The binder covers a patch of β-strands and adjoining loops, where hydrophobic side chains lie among arginines, on a putative ubiquitin from Trifolieae. It is a helical minibinder of 79 residues. All structures and effects described here come from a computer model's assessment of the interface, and none is measured.

Target sequence, possibly one domain of the protein: MFPLMVKSSDTILDVKKKIHDKEGIPVHQQRLFFDGKPIKDRQTLTNYNIPRTQPLTLVRSLREVDH

Starting binder sequence: MEEEEEERGRRSRFYTPNELFNAIVEYLEMLVEAVEAGKASERVKERAEEILDKLEAAASKEDFEEAYEEARALVAEVQ

Co-folded model of the target and the binder:
Amino acid sequence: MFPLMVKSSDTILDVKKKIHDKEGIPVHQQRLFFDGKPIKDRQTLTNYNIPRTQPLTLVRSLREVDH
Amino acid sequence: MEEEEEERGRRSRFYTPNELFNAIVEYLEMLVEAVEAGKASERVKERAEEILDKLEAAASKEDFEEAYEEARALVAEVQ
Repeated sequence: MFPLMVKSSDTILDVKKKIHDKEGIPVHQQRLFFDGKPIKDRQTLTNYNIPRTQPLTLVRSLREVDH
Repeated sequence: MEEEEEERGRRSRFYTPNELFNAIVEYLEMLVEAVEAGKASERVKERAEEILDKLEAAASKEDFEEAYEEARALVAEVQ
């Protein structure tokens, strides 16, 4: 768990990009969940009614990008 | 008493969907570590990804119970 500066207007993709910058995990290997449900890249934290202080769950996918 | 229920094979019945979700996540993290350490076969890696897909699609408690039991069994294979 790590602190992350997010805005309620950030998309989930924006959040994944911030995680990539901070932790080095590629966006395509990130699966984010809130309240046990997957959250979609093109939606915002506001769309899901997620408080900025509420933790998200990150699960890493083992799938690699094809080269 | 509560410890005995948590330790028995019926523990998935007594968990809430959120508790099952969290347990599955812990198991998947262990599987990622095993793959990164070279301790898991390609089959195990593929099964772990299938479990993650099931977690993403889970809607009912039964869905979470299924994914939980599969994750628990898969972790046992690599330990």

The binder's second and third helices face a surface running from the target's Arg31, Phe33 and Gly36 across Thr57 and Val59 to Leu62 and Arg63. Each step applies mutations to the baseline, the best binder so far, and they are carried forward only if the prediction improves.

Problem 1. In the starting binder, Phe21 rests on target Phe33, Gly36 and Thr57, and Leu55 on Phe33. Binder Glu29 and Phe64 graze target Leu58 and Gly36, respectively. What do F21M, E29D, L55V and F64Y do?

Solution. Predicted affinity falls sharply, so the baseline stays. Met21 loses target Thr57, while Val55 still meets Phe33 and Asp29 remains peripheral. Binder Tyr64 and Asn18 gain hydrogen bonds to the target's Gly36 backbone, but these apparently cannot make up for thinner hydrophobic packing.

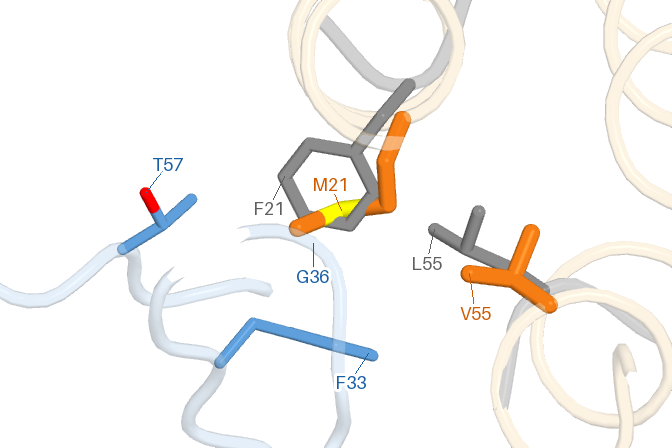
F21M and L55V beside target Phe33, Gly36 and Thr57, with old side chains gray, new ones orange and target residues blue. Throughout, dashed lines are the polar contacts of just the one model drawn; a bond that most other predictions lack is treated as absent in the text.

Problem 2. Binder Glu36 forms a salt bridge with target Arg60, and Leu52 nestles among target Arg31, Phe33, Val59 and Ser61. How do E36D and L52V fare?

Solution. Computed binding goes down, and the pair is dropped. Asp36 keeps the salt bridge, but Val52 no longer reaches target Phe33 or Ser61, and binder Lys45 leaves target Leu62. The shortened hydrophobic side chain is the likelier cause.

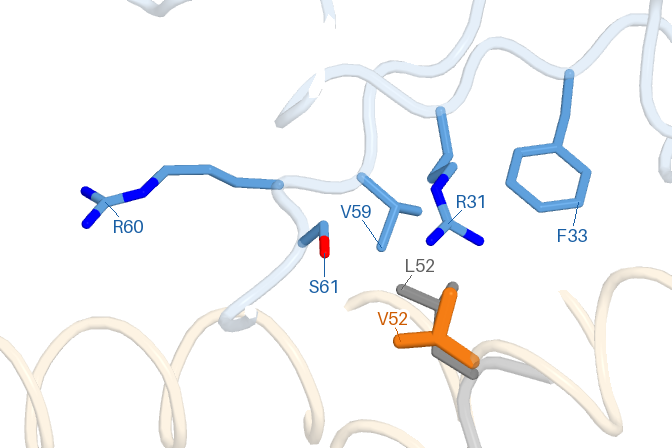
L52V among target Arg31, Phe33, Val59 and Ser61.

Problem 3. Binder Val35 touches target Leu62, while Glu56 lies against target Phe33 and pairs with the charge of Arg31. What follows from V35F and E56R?

Solution. Predicted affinity holds about level, and the baseline stands. Phe35 still touches target Leu62. Arg56 packs against target Arg31 and Phe33 despite bringing like charges together, so the salt bridge may be dispensable, unless Phe35 masks its loss.

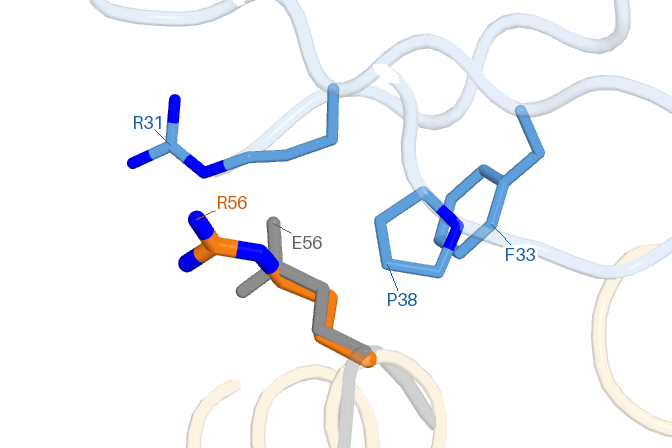
E56R near target Arg31, Phe33 and Pro38.

Problem 4. Binder Glu49 hydrogen-bonds to target Ser61 and the Leu62 backbone and forms a salt bridge with Arg63. Binder Phe21 and Glu56 both touch target Phe33, while Ala48 has no lasting contact. What happens with F21E, A48I, E49D and E56I?

Solution. The set is predicted to weaken binding greatly and is discarded. The binder cannot be placed reliably, so its new contacts are unknown. A carboxylate in place of the Phe21 ring is a plausible culprit, since removing a charge from water is costly.

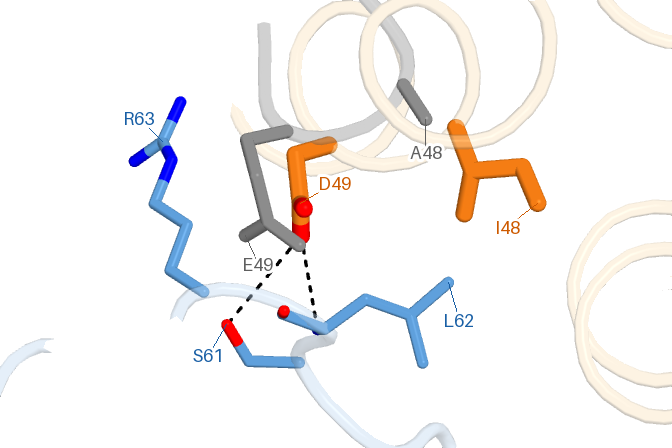
E49D and A48I by target Ser61, Leu62 and Arg63.

Problem 5. Binder Phe21 spans target Phe33, Gly36 and Thr57, and Glu56 meets target Arg31 and Phe33. What is the effect of F21M with E56W?

Solution. Computed binding goes down steeply, and neither is kept. Trp56 adds target Pro38 but has no salt bridge, Met21 again misses target Thr57, and binder Leu52 loses Phe33. Sharing F21M with the first step casts suspicion on methionine, though the bulky tryptophan may also disturb packing.

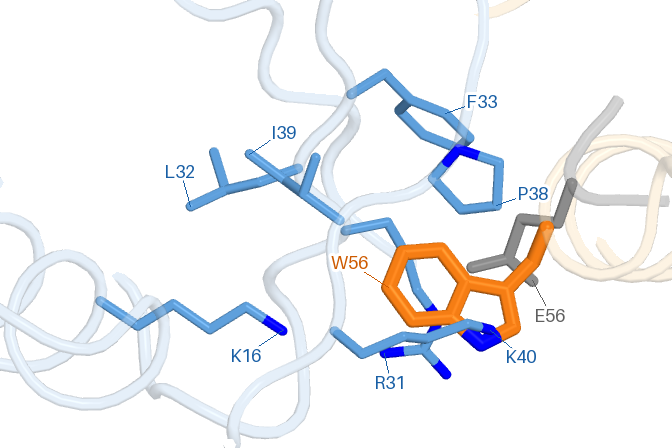
E56W with target residues including Arg31, Phe33 and Pro38.

Problem 6. Binder Glu29 only brushes target Leu58, as Phe64 does target Gly36. Where do E29F and F64Y lead?

Solution. Predicted affinity hardly moves, leaving the baseline in place. Phe29 settles on target Val59, and Tyr64 hydrogen-bonds to the target's Gly36 backbone. The contacts do not explain why these additions bring no gain.

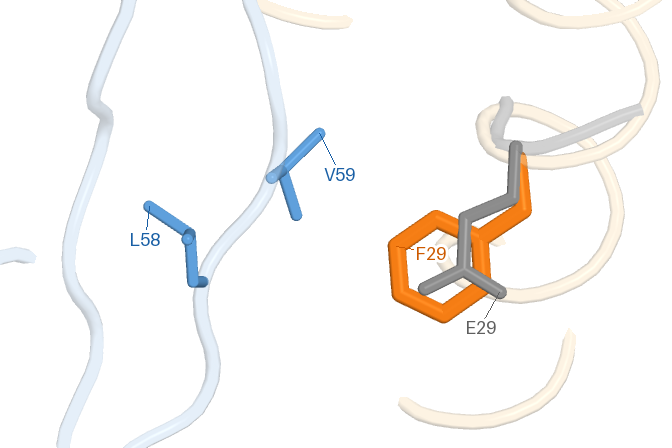
E29F next to target Leu58 and Val59.

Problem 7. Binder Glu29 skims target Leu58, Glu36 pairs with Arg60, Lys45 leans on Leu62, and Leu52 sits by Phe33 and Val59. What comes of E29A, E36I, K45R and L52K?

Solution. These mutations are expected to hurt badly and are set aside. No dependable arrangement of the complex emerges. Lys52 probably brings charge to a spot suited to a hydrophobic side chain, close to target Arg31, and Ile36 cannot form a salt bridge.

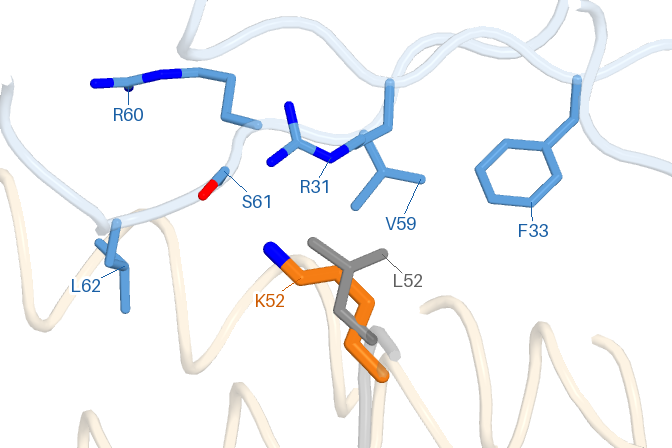
L52K, laid onto the baseline's pose, among target Arg31, Phe33, Val59 and Ser61.

Problem 8. Binder Leu28 covers target Val59, while Glu36, Glu49 and Glu56 pair with target Arg60, Arg63 and Arg31, respectively. How does the design respond to L28A, E36H, E49R and E56S?

Solution. Predicted affinity falls a long way, and the baseline is retained. The bound position is uncertain. Shrinking a hydrophobic contact while removing acids and adding an arginine opposite an arginine-rich surface could all contribute.

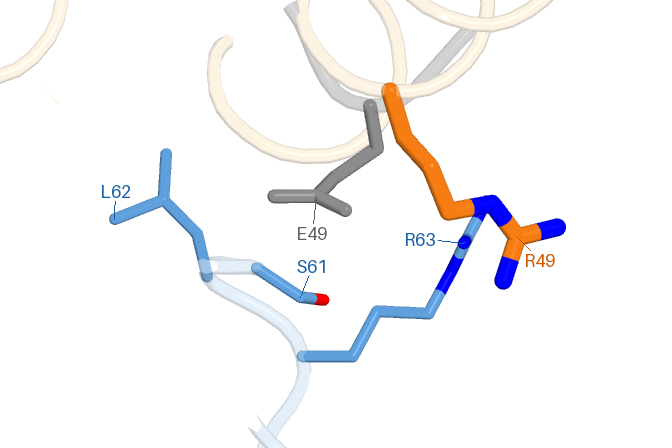
E49R, superimposed on the baseline's pose, near target Ser61, Leu62 and Arg63.

Problem 9. Binder Met1 has no regular partner, Val35 touches target Leu62, Glu49 engages target Ser61 through Arg63, and Glu56 meets target Arg31 and Phe33. What do M1S, V35Y, E49N and E56M bring?

Solution. Computed binding goes up, and all four enter the baseline. Met56 lies along target Arg31 and Phe33 and reaches Pro38, Tyr35 rests on target Leu62, and Ser1 stays free. Asn49 keeps the hydrogen bond to the target's Leu62 backbone and still touches Arg63, but lets go of Ser61. Both glutamates' salt bridges are gone, suggesting that packing can outweigh charge pairing here, although no single mutation can be credited.

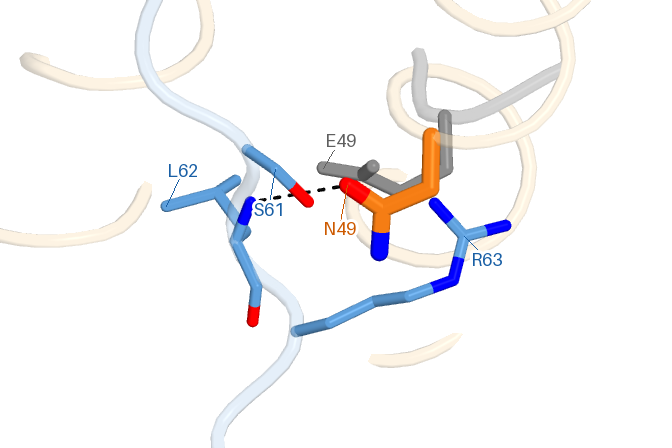
E49N alongside target Ser61, Leu62 and Arg63.

Problem 10. Neither Glu26 nor Glu69 of the binder consistently meets the target. Do E26R and E69D change anything?

Solution. Computed binding is essentially unchanged, so they are not adopted. Arg26 and Asp69 also stay clear of the target, which probably explains the result.

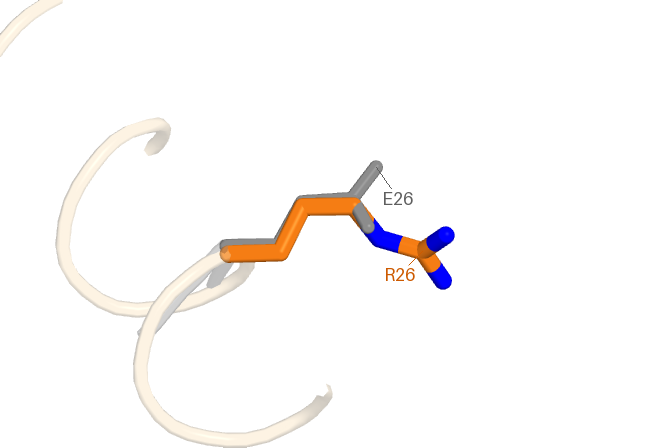
E26R, with no target residue near enough to draw.

Problem 11. Binder Phe21 and Leu55 press on target Phe33. Binder Val32 now touches target Arg60 and Leu62, sharing the latter with Lys45. What results from F21V, V32Q, K45G and L55T?

Solution. Predicted affinity falls heavily, and the set is rejected. Gln32 and Thr55 keep their partners, but Gly45 scarcely reaches target Leu62. Binder Val21 and Val25 lose target Thr57, and Leu28 loses target Val59. New hydrogen bonds elsewhere seem a poor exchange for this packing.

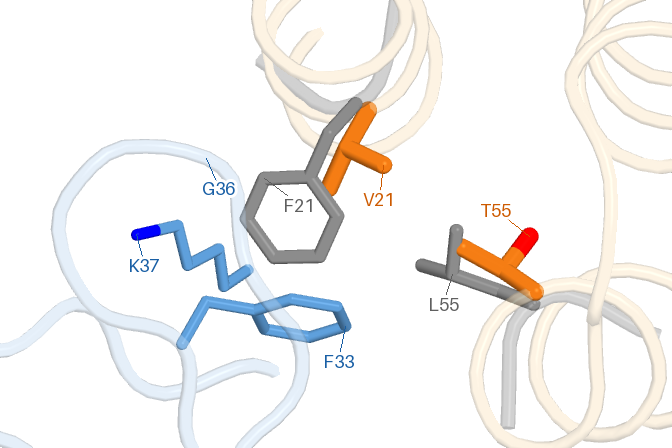
F21V and L55T near target Phe33, Gly36 and Lys37, with the old binder laid onto the new pose.

Problem 12. Binder Asn18 lacks a stable contact, and Glu36 pairs with target Arg60. How do N18L and E36D turn out?

Solution. The pair is predicted to strengthen binding and joins the baseline. Leu18 lightly touches target Asp35 and Gly36, and Asp36 preserves the salt bridge. These small differences do not clearly account for the gain, but they support the idea that L52V caused the loss in step 2.

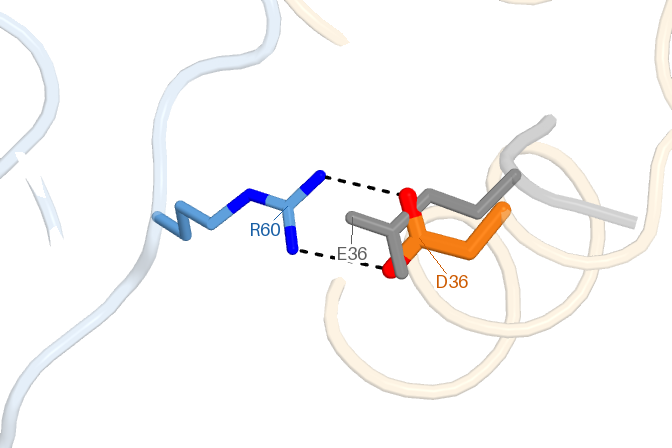
E36D opposite target Arg60.

Problem 13. Binder Leu28 sits on target Val59, and Lys45 on target Leu62. What is expected of L28D and K45M?

Solution. Computed binding goes far down, so both are abandoned. The model finds no convincing placement. An acid facing the target's nonpolar Val59 is the more likely fault, since methionine resembles the hydrocarbon stem of lysine.

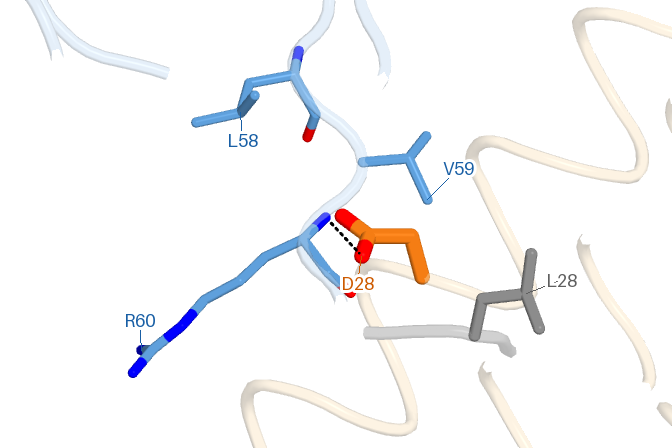
L28D by target Leu58, Val59 and Arg60.

Problem 14. Binder Asp36 pairs with target Arg60, Leu52 and Leu55 contact target Phe33, and Phe64 grazes target Gly36. What happens under D36Q, L52E, L55W and F64T?

Solution. The combination is expected to hurt severely and is not kept. Glu52 gains a salt bridge to target Arg31 and a hydrogen bond to Ser61, but the leucine's packing disappears. Trp55 stays on target Phe33, Gln36 hardly meets Arg60, and Thr64 disengages. Binder Leu28 and Asn49 also lose target Val59 and Leu62, respectively. Even well-matched polar contacts appear unable to replace the hydrophobic centre.

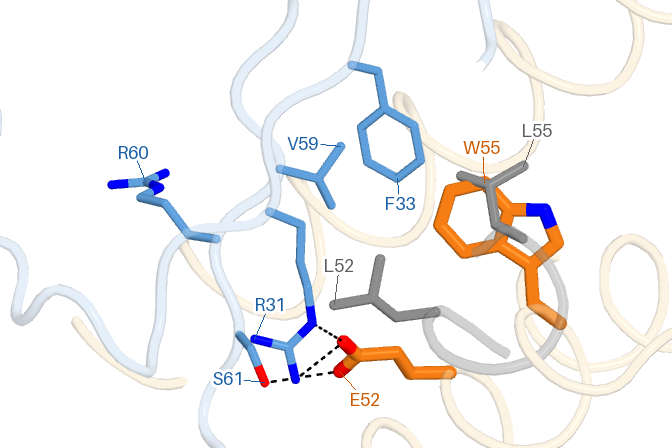
L52E and L55W facing target Arg31, Phe33, Val59 and Ser61.

Problem 15. Binder Phe21 and Met56 adjoin target Phe33, Leu28 meets target Val59, and Lys45 meets target Leu62. How do F21L, L28F, K45L and M56W perform?

Solution. Predicted affinity falls drastically, and the baseline remains. There is no trustworthy complex to inspect. Every replacement is hydrophobic, which suggests that shape and size matter as well as oiliness.

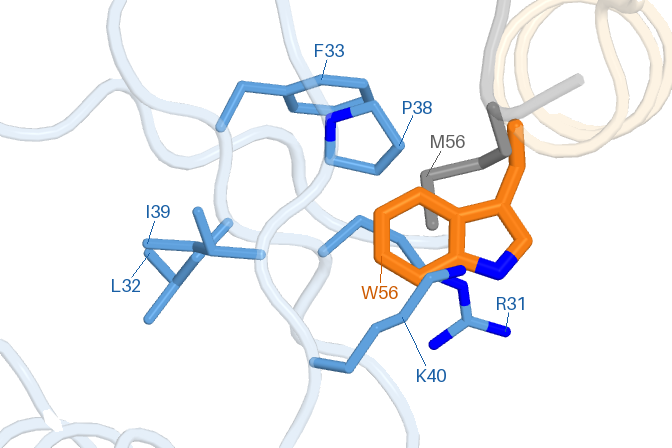
M56W with target residues including Arg31, Phe33 and Pro38.

Problem 16. The binder's Tyr15, in a loop, and Glu62, in the fourth helix, make no persistent target contact. What about Y15M and E62R?

Solution. Computed binding stays about the same, as neither Met15 nor Arg62 appears to find a partner. The baseline carries on without them.

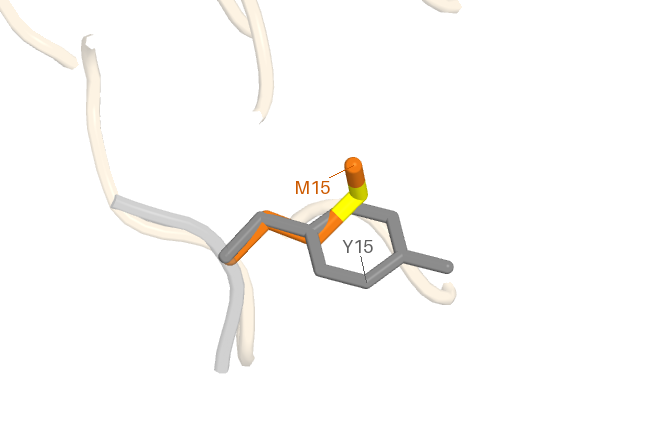
Y15M, with no target residue within drawing range.

Problem 17. Binder Asn22, in the second helix, and Lys39, in a loop, have no settled contact with the target. What do N22H and K39R do?

Solution. There is no clear shift in predicted affinity, and neither is retained. Arg39 stays unengaged, and His22 just skims target Thr57, presumably too lightly to matter.

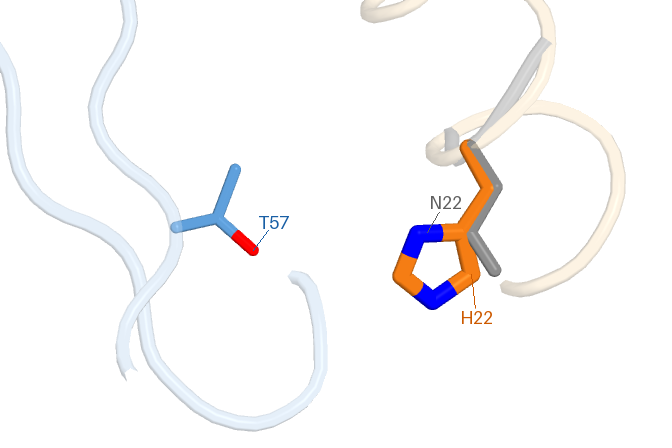
N22H near target Thr57.

Problem 18. Binder Leu18 brushes target Asp35 and Gly36, and Glu29 brushes target Leu58. Phe21 covers target Phe33, Gly36 and Thr57, with Leu55 also on Phe33. What follows from L18Y, F21L, E29D and L55A?

Solution. This step is predicted to weaken binding greatly and is discarded. Tyr18 packs against target Asp35 and Gly36, and Asp29 stays marginal. Leu21 trades target Thr57 for Lys37, and Ala55 loses Phe33. Reduced coverage of the strands probably outweighs the added loop contact.

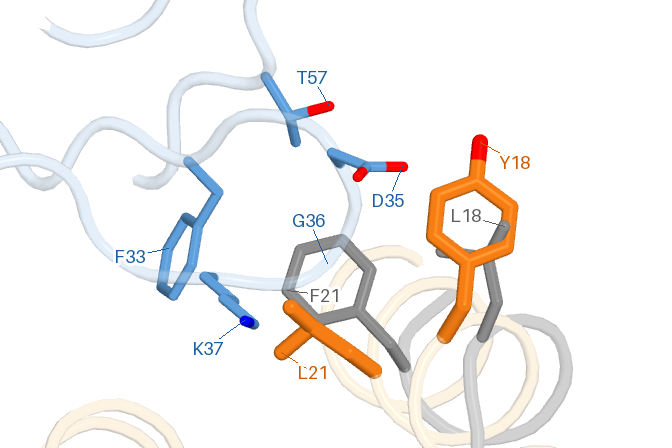
F21L and L18Y around target Phe33, Asp35, Gly36, Lys37 and Thr57.

The best design overall comes from step 12 and carries M1S, N18L, V35Y, E36D, E49N and E56M. Its predicted affinity is far above that of the start, and its interface is modelled with confidence.

Final binder sequence: SEEEEEERGRRSRFYTPLELFNAIVEYLEMLVEAYDAGKASERVKERANEILDKLMAAASKEDFEEAYEEARALVAEVQ

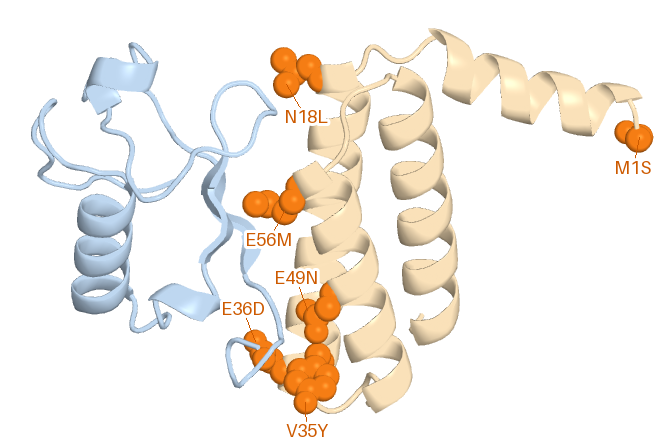
The whole final complex, with the target pale blue, the binder pale orange and side chains that differ from the start as orange spheres.

The predictions favor a closely fitted hydrophobic centre, with binder Phe21, Val25, Leu28, Leu52 and Leu55 covering target Phe33, Thr57 and Val59. Phenylalanine at 21 and leucines at 28, 52 and 55 look worth preserving: every step that replaces one lowers computed binding, although always alongside other mutations.

Around that centre, the favored binder lays Met56 across target Arg31, Phe33 and Pro38. It surrounds target Leu62 with Val32, Tyr35 and Lys45, and hydrogen-bonds to that residue's backbone through Asn49. The binder's acids Asp36 and Asp53 pair with target Arg60 and Arg63, whereas positions 49 and 56 can be neutral. The predictions argue against charging, shrinking or reshaping the central side chains, and against relying on extra contacts at the rim to make up the loss.